# Nanobody mutations against an arthropod thioredoxin

Target, a mitochondrial-like thioredoxin from Arthropoda: SYTLKFIYSWCGPCKILEPRLETIIGSKNDKVHLAKVDIDANAELAMQYNVSEAVPHVIAYKNGQKESSFIGVQDQDQIESFVNKLIGS

Starting nanobody: QVQLQESGGGLVQAGGSLRLTCALSERTDSIAVLGWFRQPPGKEREFVASLRWRTGSTHYTDSVKGRFTISRDNAENTLYLQMNSLKTEDTAVYYCAALAYSRGGYYRLLNYWGQGTQVTVSS

Predicted complex (target, then binder):
């Protein structure tokens, strides 16, 4: 199975990236699951445990194992390449 | 960067009230969430209340709901914790905290903490 974990907040770059991810994932015929993690909804835990994180952060998993990741905004060509590499094109 | 300094702690009788103040300064990072945490004697630091900077949305741990109120001033440089109906179990060092984001193509999550202020509730 293939999953992208999208760690995001209210930030401008996160709002730009989200629809691009949704478009690319939607084009893959349900081969890739998008799991969204709203870091703002979990802010109290992040503060409690001094969690350091960058947003937006996308982590790709294959059969539950981390394969690759990126931080920051990517264009649709970059995201498609990232996803195709994960699923083997 | 965000600098935080608490004040307003002290000794108060059970049933009483106390208002904690947190001064915000050196604000070069974008604040996302402000919060109050407390560390009771011999226990781990625990969440008390939070306030989302952009929306004003607040959250409270169950043990303080209806008794404590988090708020900020109009100038946005002071965070408050109004503590009413105080109980002996509220005795702790209270910390002001901020979750903030840096600029760039991505935002780095940054945690900032004050030095703490002691609140002691006597029976």
């Amino acid at each position: 199975s293939y999953t992208l974990k999208f760690i995001y907040s209210w930030c401008g770059p996160c709002k730009i990236l989200e629809p691009r991810l949704e478009t690319i994932i939607g084009s893959k015929n349900d081969k890739v699951h998008l799991a969204k993690v709203d870091i703002d909804a979990n802010a109290e835990l992040a503060m409690q445990y001094n969690v350091s994180e960058a947003v937006p952060h996308v982590i790709a998993y294959k059969n539950g194992q981390k394969e690759s990741s990126f931080i920051g905004v990517q264009d649709q060509d970059q995201i498609e390449s990232f996803v195709n590499k994960l699923i083997g094109s | 960067q965000v600098q935080l300094q608490e004040s307003g702690g002290g000794l108060v009788q059970a049933g009483g009230s106390l208002r904690l103040t947190c001064a915000l300064s050196e604000r070069t990072d974008s604040i996302a969430v402000l919060g109050w945490f407390r560390q009771p004697p011999g226990k781990e630091r625990e969440f008390v209340a939070s306030l989302r900077w952009r929306t004003g949305s607040t959250h409270y741990t169950d043990s303080v709901k209806g008794r404590f109120t988090i708020s900020r001033d109009n100038a946005e440089n002071t965070l408050y914790l109004q503590m009413n109906s105080l109980k002996t179990e509220d005795t702790a060092v209270y910390y002001c905290a901020a979750l903030a984001y840096s600029r760039g193509g991505y935002y780095r999550l940054l945690n900032y903490w004050g030095q703490g202020t002691q609140v002691t509730v006597s029976s």

The site on the target spans Ser9–Pro13, Ile39–Gln48, Asn50–Pro56 and the region around Ile71. The nanobody meets it with all three CDR loops and part of its framework. Numbering is sequential along each chain, rather than by an antibody scheme.

Every structure and binding effect here is computed, not measured. Each variant is compared with the template, the best design so far, which changes only where stated.

## Asn111→Ser

Q: What does a shorter polar residue do at this CDR3 position?

A: The mutation is predicted to be tolerated. Asn111 packs against the target's Asn50 and hydrogen-bonds to its Val51 backbone, whereas serine only grazes the area. A new hydrogen bond from binder Arg108 to target Ser52 may compensate.

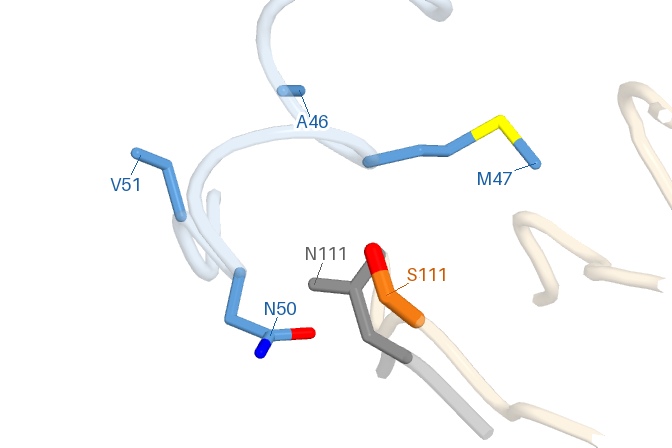
Asn111→Ser beside target Ala46, Met47, Asn50 and Val51, with the old side chain gray, the new one orange and target residues blue. Throughout, dashed lines are the polar contacts of just the one model drawn; the text goes by what most predictions agree on, which may be fewer bonds.

## Gly104→Glu

Q: How does an added negative charge in CDR3 fare?

A: Predicted affinity is about the same. Glycine only brushes the target's Pro13, and glutamate finds no lasting partner, so it probably faces solvent.

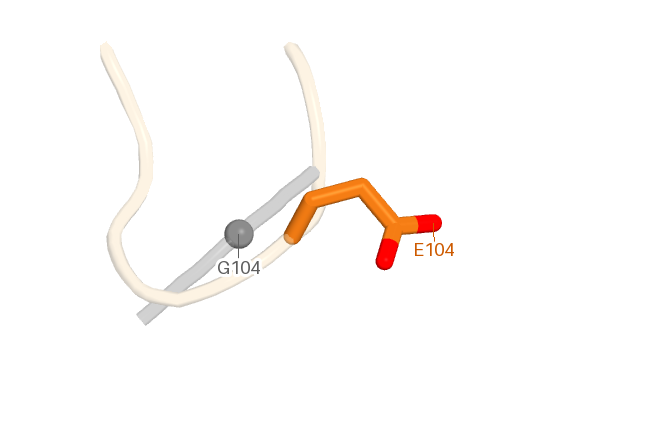
Gly104→Glu, with no target residue close enough to draw.

## Ala32→Pro and Tyr101→Phe

Q: What follows from a proline in CDR1 and one hydroxyl fewer in CDR3?

A: The variant is predicted to bind worse. Proline lies against target Trp10, as alanine does. Phenylalanine stays on target Ser9 and Trp10, but swaps Val55 for Cys11 and loses the hydrogen bond to Asp40. Either that change or proline's backbone constraint could be responsible.

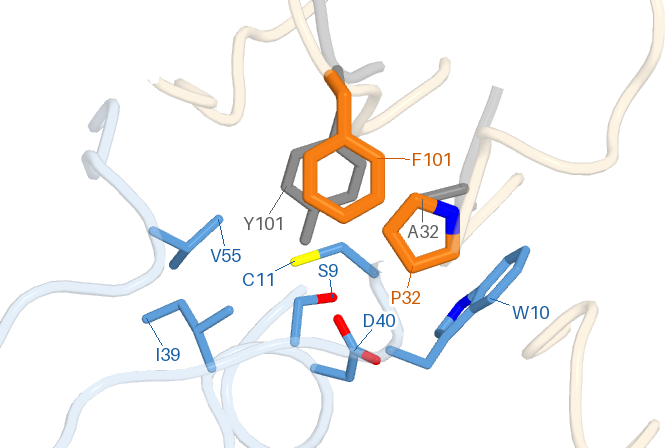
Ala32→Pro and Tyr101→Phe with target Ser9, Trp10, Cys11, Ile39, Asp40 and Val55.

## Arg54→Lys

Q: Does it matter which basic residue occupies this CDR2 position?

A: The rank hardly moves. Lysine gives up most of arginine's packing on target Trp10, but also avoids its closeness to the like-charged target Lys15. The effects may cancel.

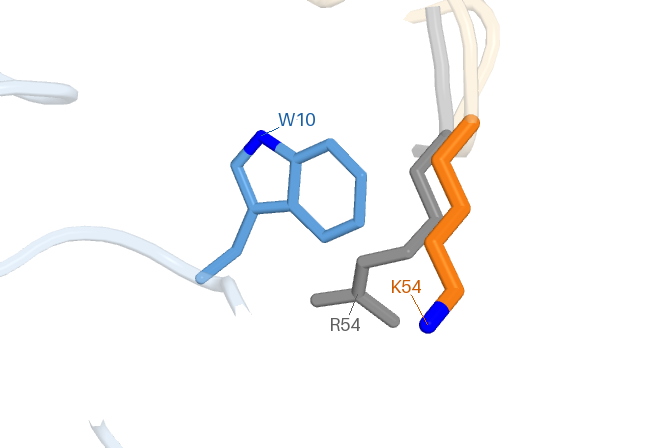
Arg54→Lys beside target Trp10.

## Ile31→Tyr

Q: What does an aromatic ring do here in CDR1?

A: Predicted affinity is lower. Both residues make only glancing contact with target Trp10, and the binder even gains hydrogen bonds elsewhere, so the contacts do not explain the drop.

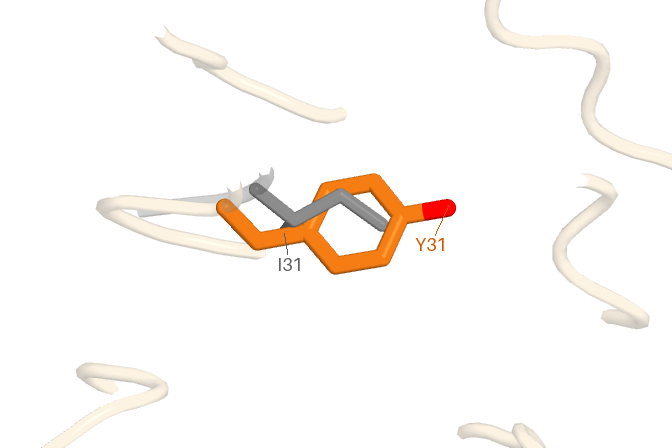
Ile31→Tyr, with no target residue close enough to draw.

## Ala97→Leu

Q: How does a larger hydrophobic residue fare at the base of CDR3?

A: It is predicted to be severely damaging. Alanine sits just within reach of target Met47, and with leucine no reliable complex emerges. There may be too little room for a branched side chain.

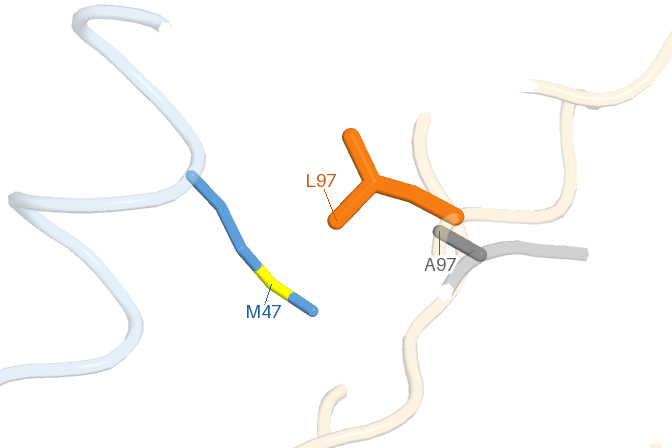
Ala97→Leu near target Met47.

## Ala32→Leu

Q: What does the same substitution do in CDR1?

A: The variant ranks about level with the template. Alanine's packing on target Trp10 gives way to faint contacts with Ser9 and Asp40. Binder Tyr101 also loses its hydrogen bond to target Asp40, which suggests that bond is dispensable.

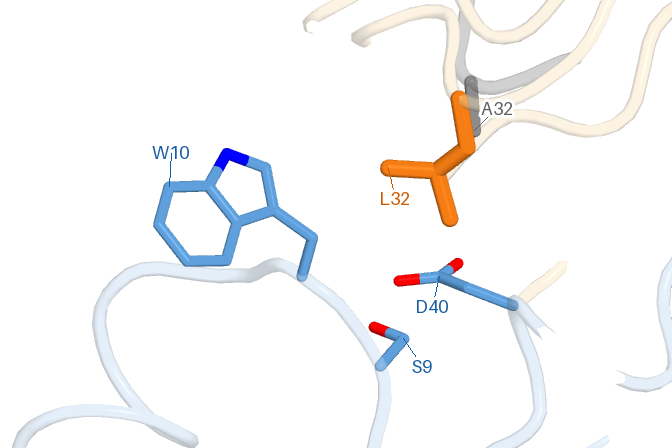
Ala32→Leu with target Ser9, Trp10 and Asp40.

## Ala97→Lys

Q: What happens with a long, flexible, charged residue at position 97?

A: The variant is expected to be a weaker binder. Lysine goes well beyond alanine's light touch, packing on target Met47 and hydrogen-bonding to its backbone and to Asn50. However, framework Arg45 loses its hydrogen bond to target Gln48, and CDR2 Ser50 lets go of target Glu44. As with leucine, extra bulk seems to disturb the fit.

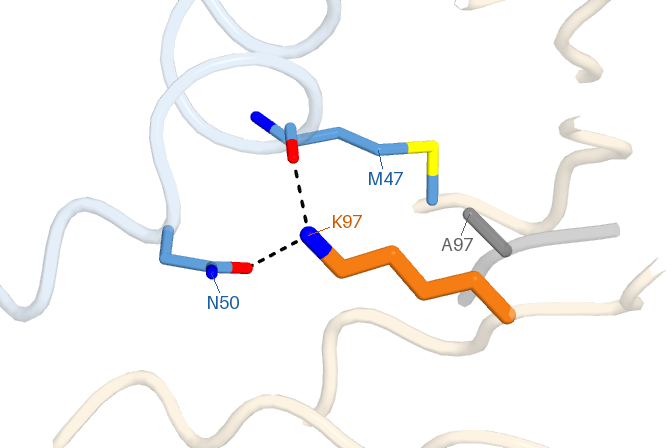
Ala97→Lys with target Met47 and Asn50.

## Asn111→Met

Q: How does a flexible, nonpolar residue fare at position 111?

A: It ranks far lower, and no binding mode is predicted with confidence. Methionine cannot reproduce asparagine's hydrogen bond to target Val51. Serine also loses that bond without penalty, however, so the loss alone is not the explanation.

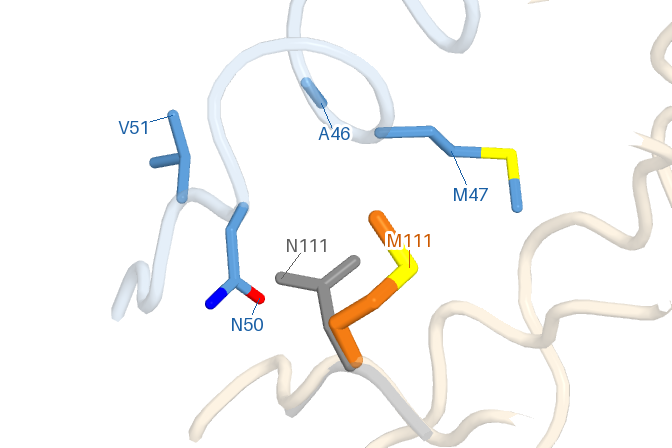
Asn111→Met with target Ala46, Met47, Asn50 and Val51.

## Ser102→Ala and Asn111→Tyr

Q: What comes of making these CDR3 mutations together?

A: Predicted affinity is higher, and this variant becomes the template. Neither residue at position 102 keeps contact with the target. Tyr111 extends asparagine's packing from target Asn50 to Ala46 and Met47, and hydrogen-bonds to the backbone of Ser52 instead of Val51. A broad ring with a polar tip plausibly suits this mixed surface, though the pair does not isolate its contribution.

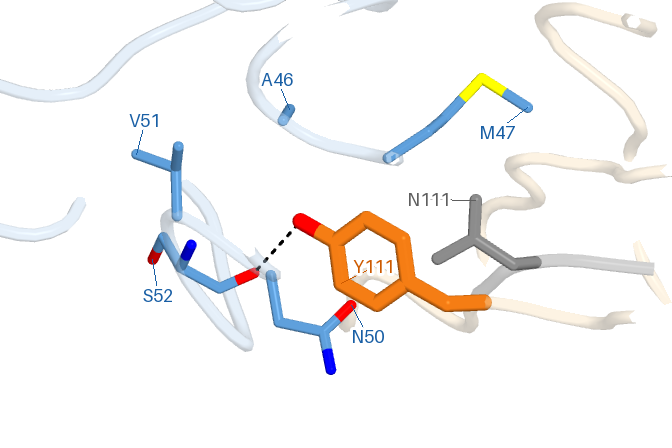
Asn111→Tyr with target Ala46, Met47, Asn50, Val51 and Ser52.

## Thr28→Ile

Q: What is the effect of making this CDR1 residue more hydrophobic?

A: The mutation is predicted to be advantageous and is carried forward. Neither threonine nor isoleucine touches the target consistently, so the contacts leave the gain unexplained.

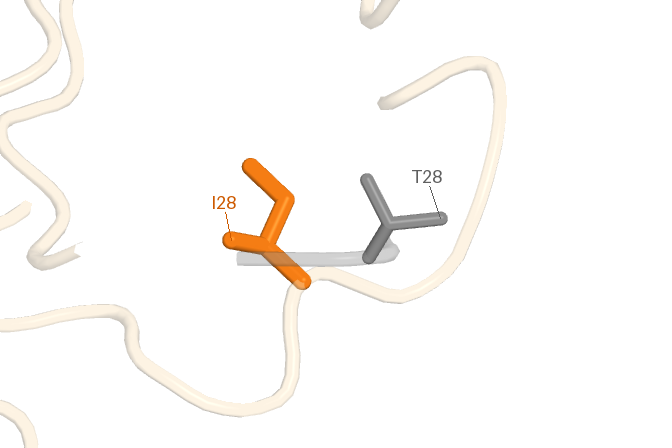
Thr28→Ile, with the old binder overlaid on the new pose and no target residue close enough to draw.

## Tyr111→Arg

Q: How does arginine compare with tyrosine here?

A: The variant is predicted to bind far worse. Arginine keeps the contact with target Met47 and the hydrogen bond to the Ser52 backbone, but replaces packing on Ala46 and Asn50 with hydrogen bonds. These may not repay the cost of losing the ring and partly burying a charge.

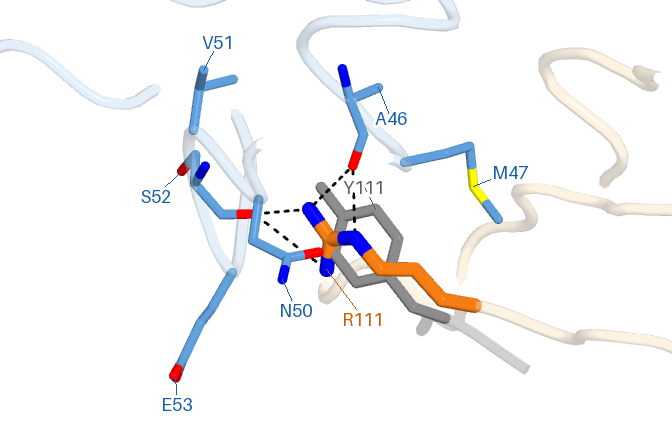
Tyr111→Arg with target Ala46, Met47 and Asn50–Glu53.

## Leu109→Val

Q: What does shortening this hydrophobic CDR3 residue do?

A: The variant ranks higher and becomes the template. Valine drops leucine's contact with target Ser52 but keeps Ile39, Glu53, Ala54 and Val55, along with the backbone hydrogen bond to Glu53. Binder Leu99 gains packing on target Ala43, and binder Tyr101 on target Ser9 and Ile39. The smaller side chain may let the loop settle more closely.

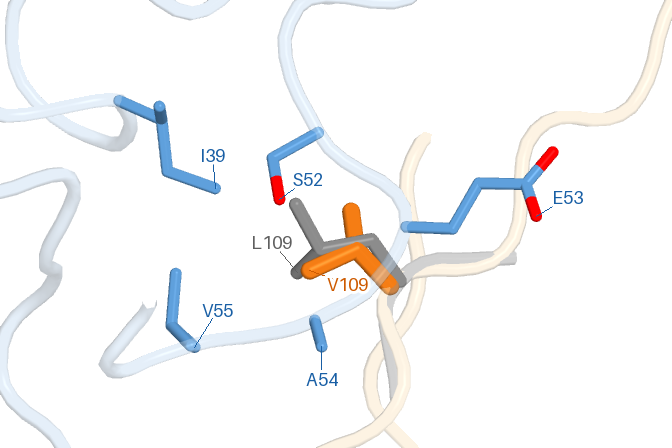
Leu109→Val with target Ile39 and Ser52–Val55.

## Arg52→Tyr and Arg54→Tyr

Q: What happens when both CDR2 arginines become aromatic?

A: Predicted affinity is lower. Tyr52 still hydrogen-bonds to the target's Asp40 backbone and adds packing on Ala43, but the salt bridge to Glu44 becomes a plain hydrogen bond. Tyr54 loses contact with target Trp10. Since Lys54 gives up most of that contact without penalty, the salt bridge is the likelier cause, though it is not tested alone.

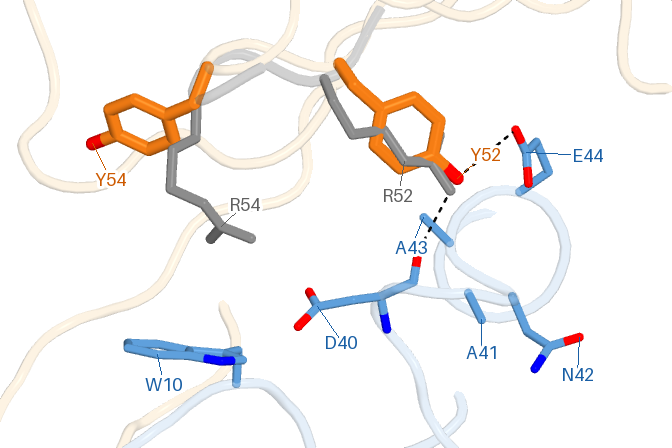
Arg52→Tyr and Arg54→Tyr with target Trp10 and Asp40–Glu44.

## Tyr111→Phe

Q: What does removing only the hydroxyl do?

A: The variant is expected to be a weaker binder. The ring still rests on target Ala46, Met47 and Asn50, but the packing and hydrogen bond with Ser52 disappear. The hydroxyl therefore appears to help anchor the ring.

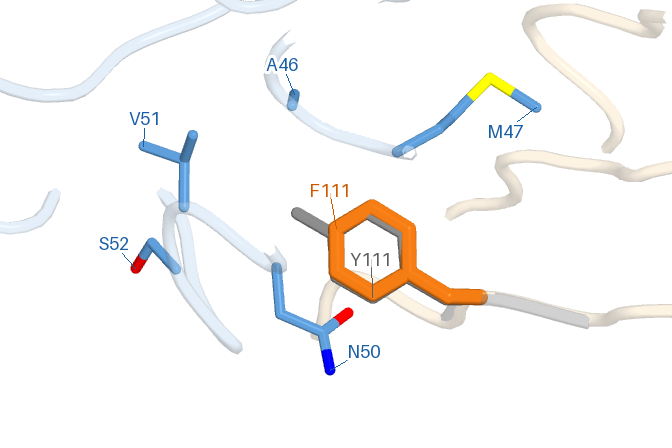
Tyr111→Phe with target Ala46, Met47, Asn50, Val51 and Ser52.

## Tyr111→Met

Q: How does methionine fare at position 111 in this template?

A: It is predicted to be highly damaging, again yielding no dependable complex. Methionine supplies neither the flat ring that covers target Ala46, Met47 and Asn50 nor the hydroxyl for Ser52. Among large residues here, only the one offering both seems to suit the site.

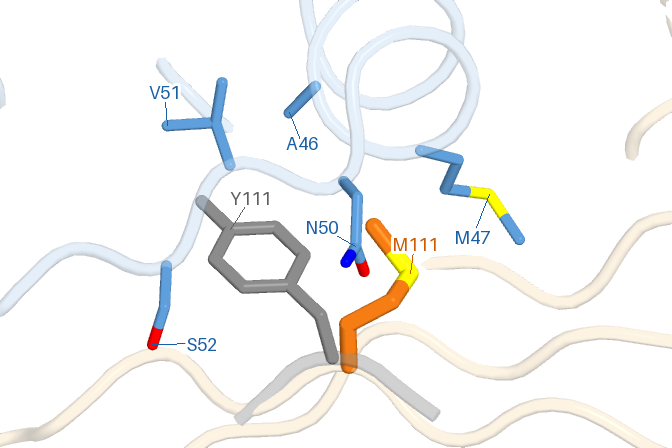
Tyr111→Met with target Ala46, Met47, Asn50, Val51 and Ser52.

## The resulting design

The best design carries Thr28→Ile, Ser102→Ala, Leu109→Val and Asn111→Tyr. It ranks far higher than the start, and its interface is predicted with confidence.

Final nanobody: QVQLQESGGGLVQAGGSLRLTCALSERIDSIAVLGWFRQPPGKEREFVASLRWRTGSTHYTDSVKGRFTISRDNAENTLYLQMNSLKTEDTAVYYCAALAYARGGYYRVLYYWGQGTQVTVSS

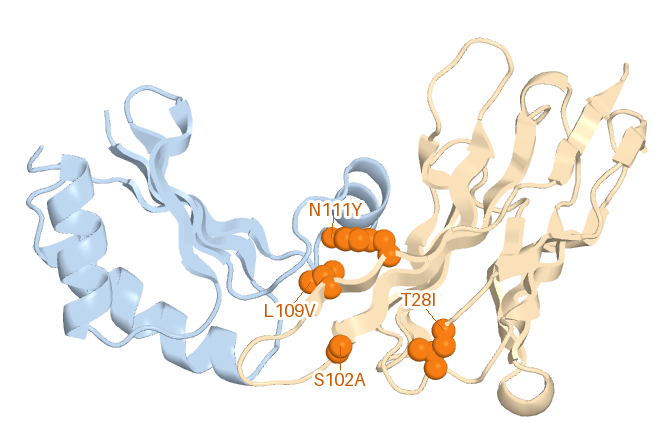
The whole final complex, with the target pale blue, the binder pale orange and the side chains that differ from the start as orange spheres.

## What this target wants from a binder

The predictions favor hydrophobic and aromatic cover for target Met47, supplied by binder Val33, Phe37, Leu99, Tyr111 and Trp113. Position 111 does best with tyrosine, whose hydroxyl reaches the target's Ser52 backbone.

Along target Glu53–Val55, they favor a compact valine at binder position 109, with backbone hydrogen bonds from both Val109 and Tyr107. The binder's Tyr101 and Tyr107 rings cover target Trp10, while its Tyr106 rests on target Ile71. Target Glu44 appears best served by the positive charge of binder Arg52 and a hydrogen bond from binder Ser50.

In the binder, the predictions argue against bulk at position 97, tyrosine at 31, and methionine, arginine or phenylalanine at 111. The pairs Pro32 with Phe101 and Tyr52 with Tyr54 are also disfavored. Extra hydrogen bonds alone are a poor guide, since Lys97 and Arg111 both add them and still rank lower.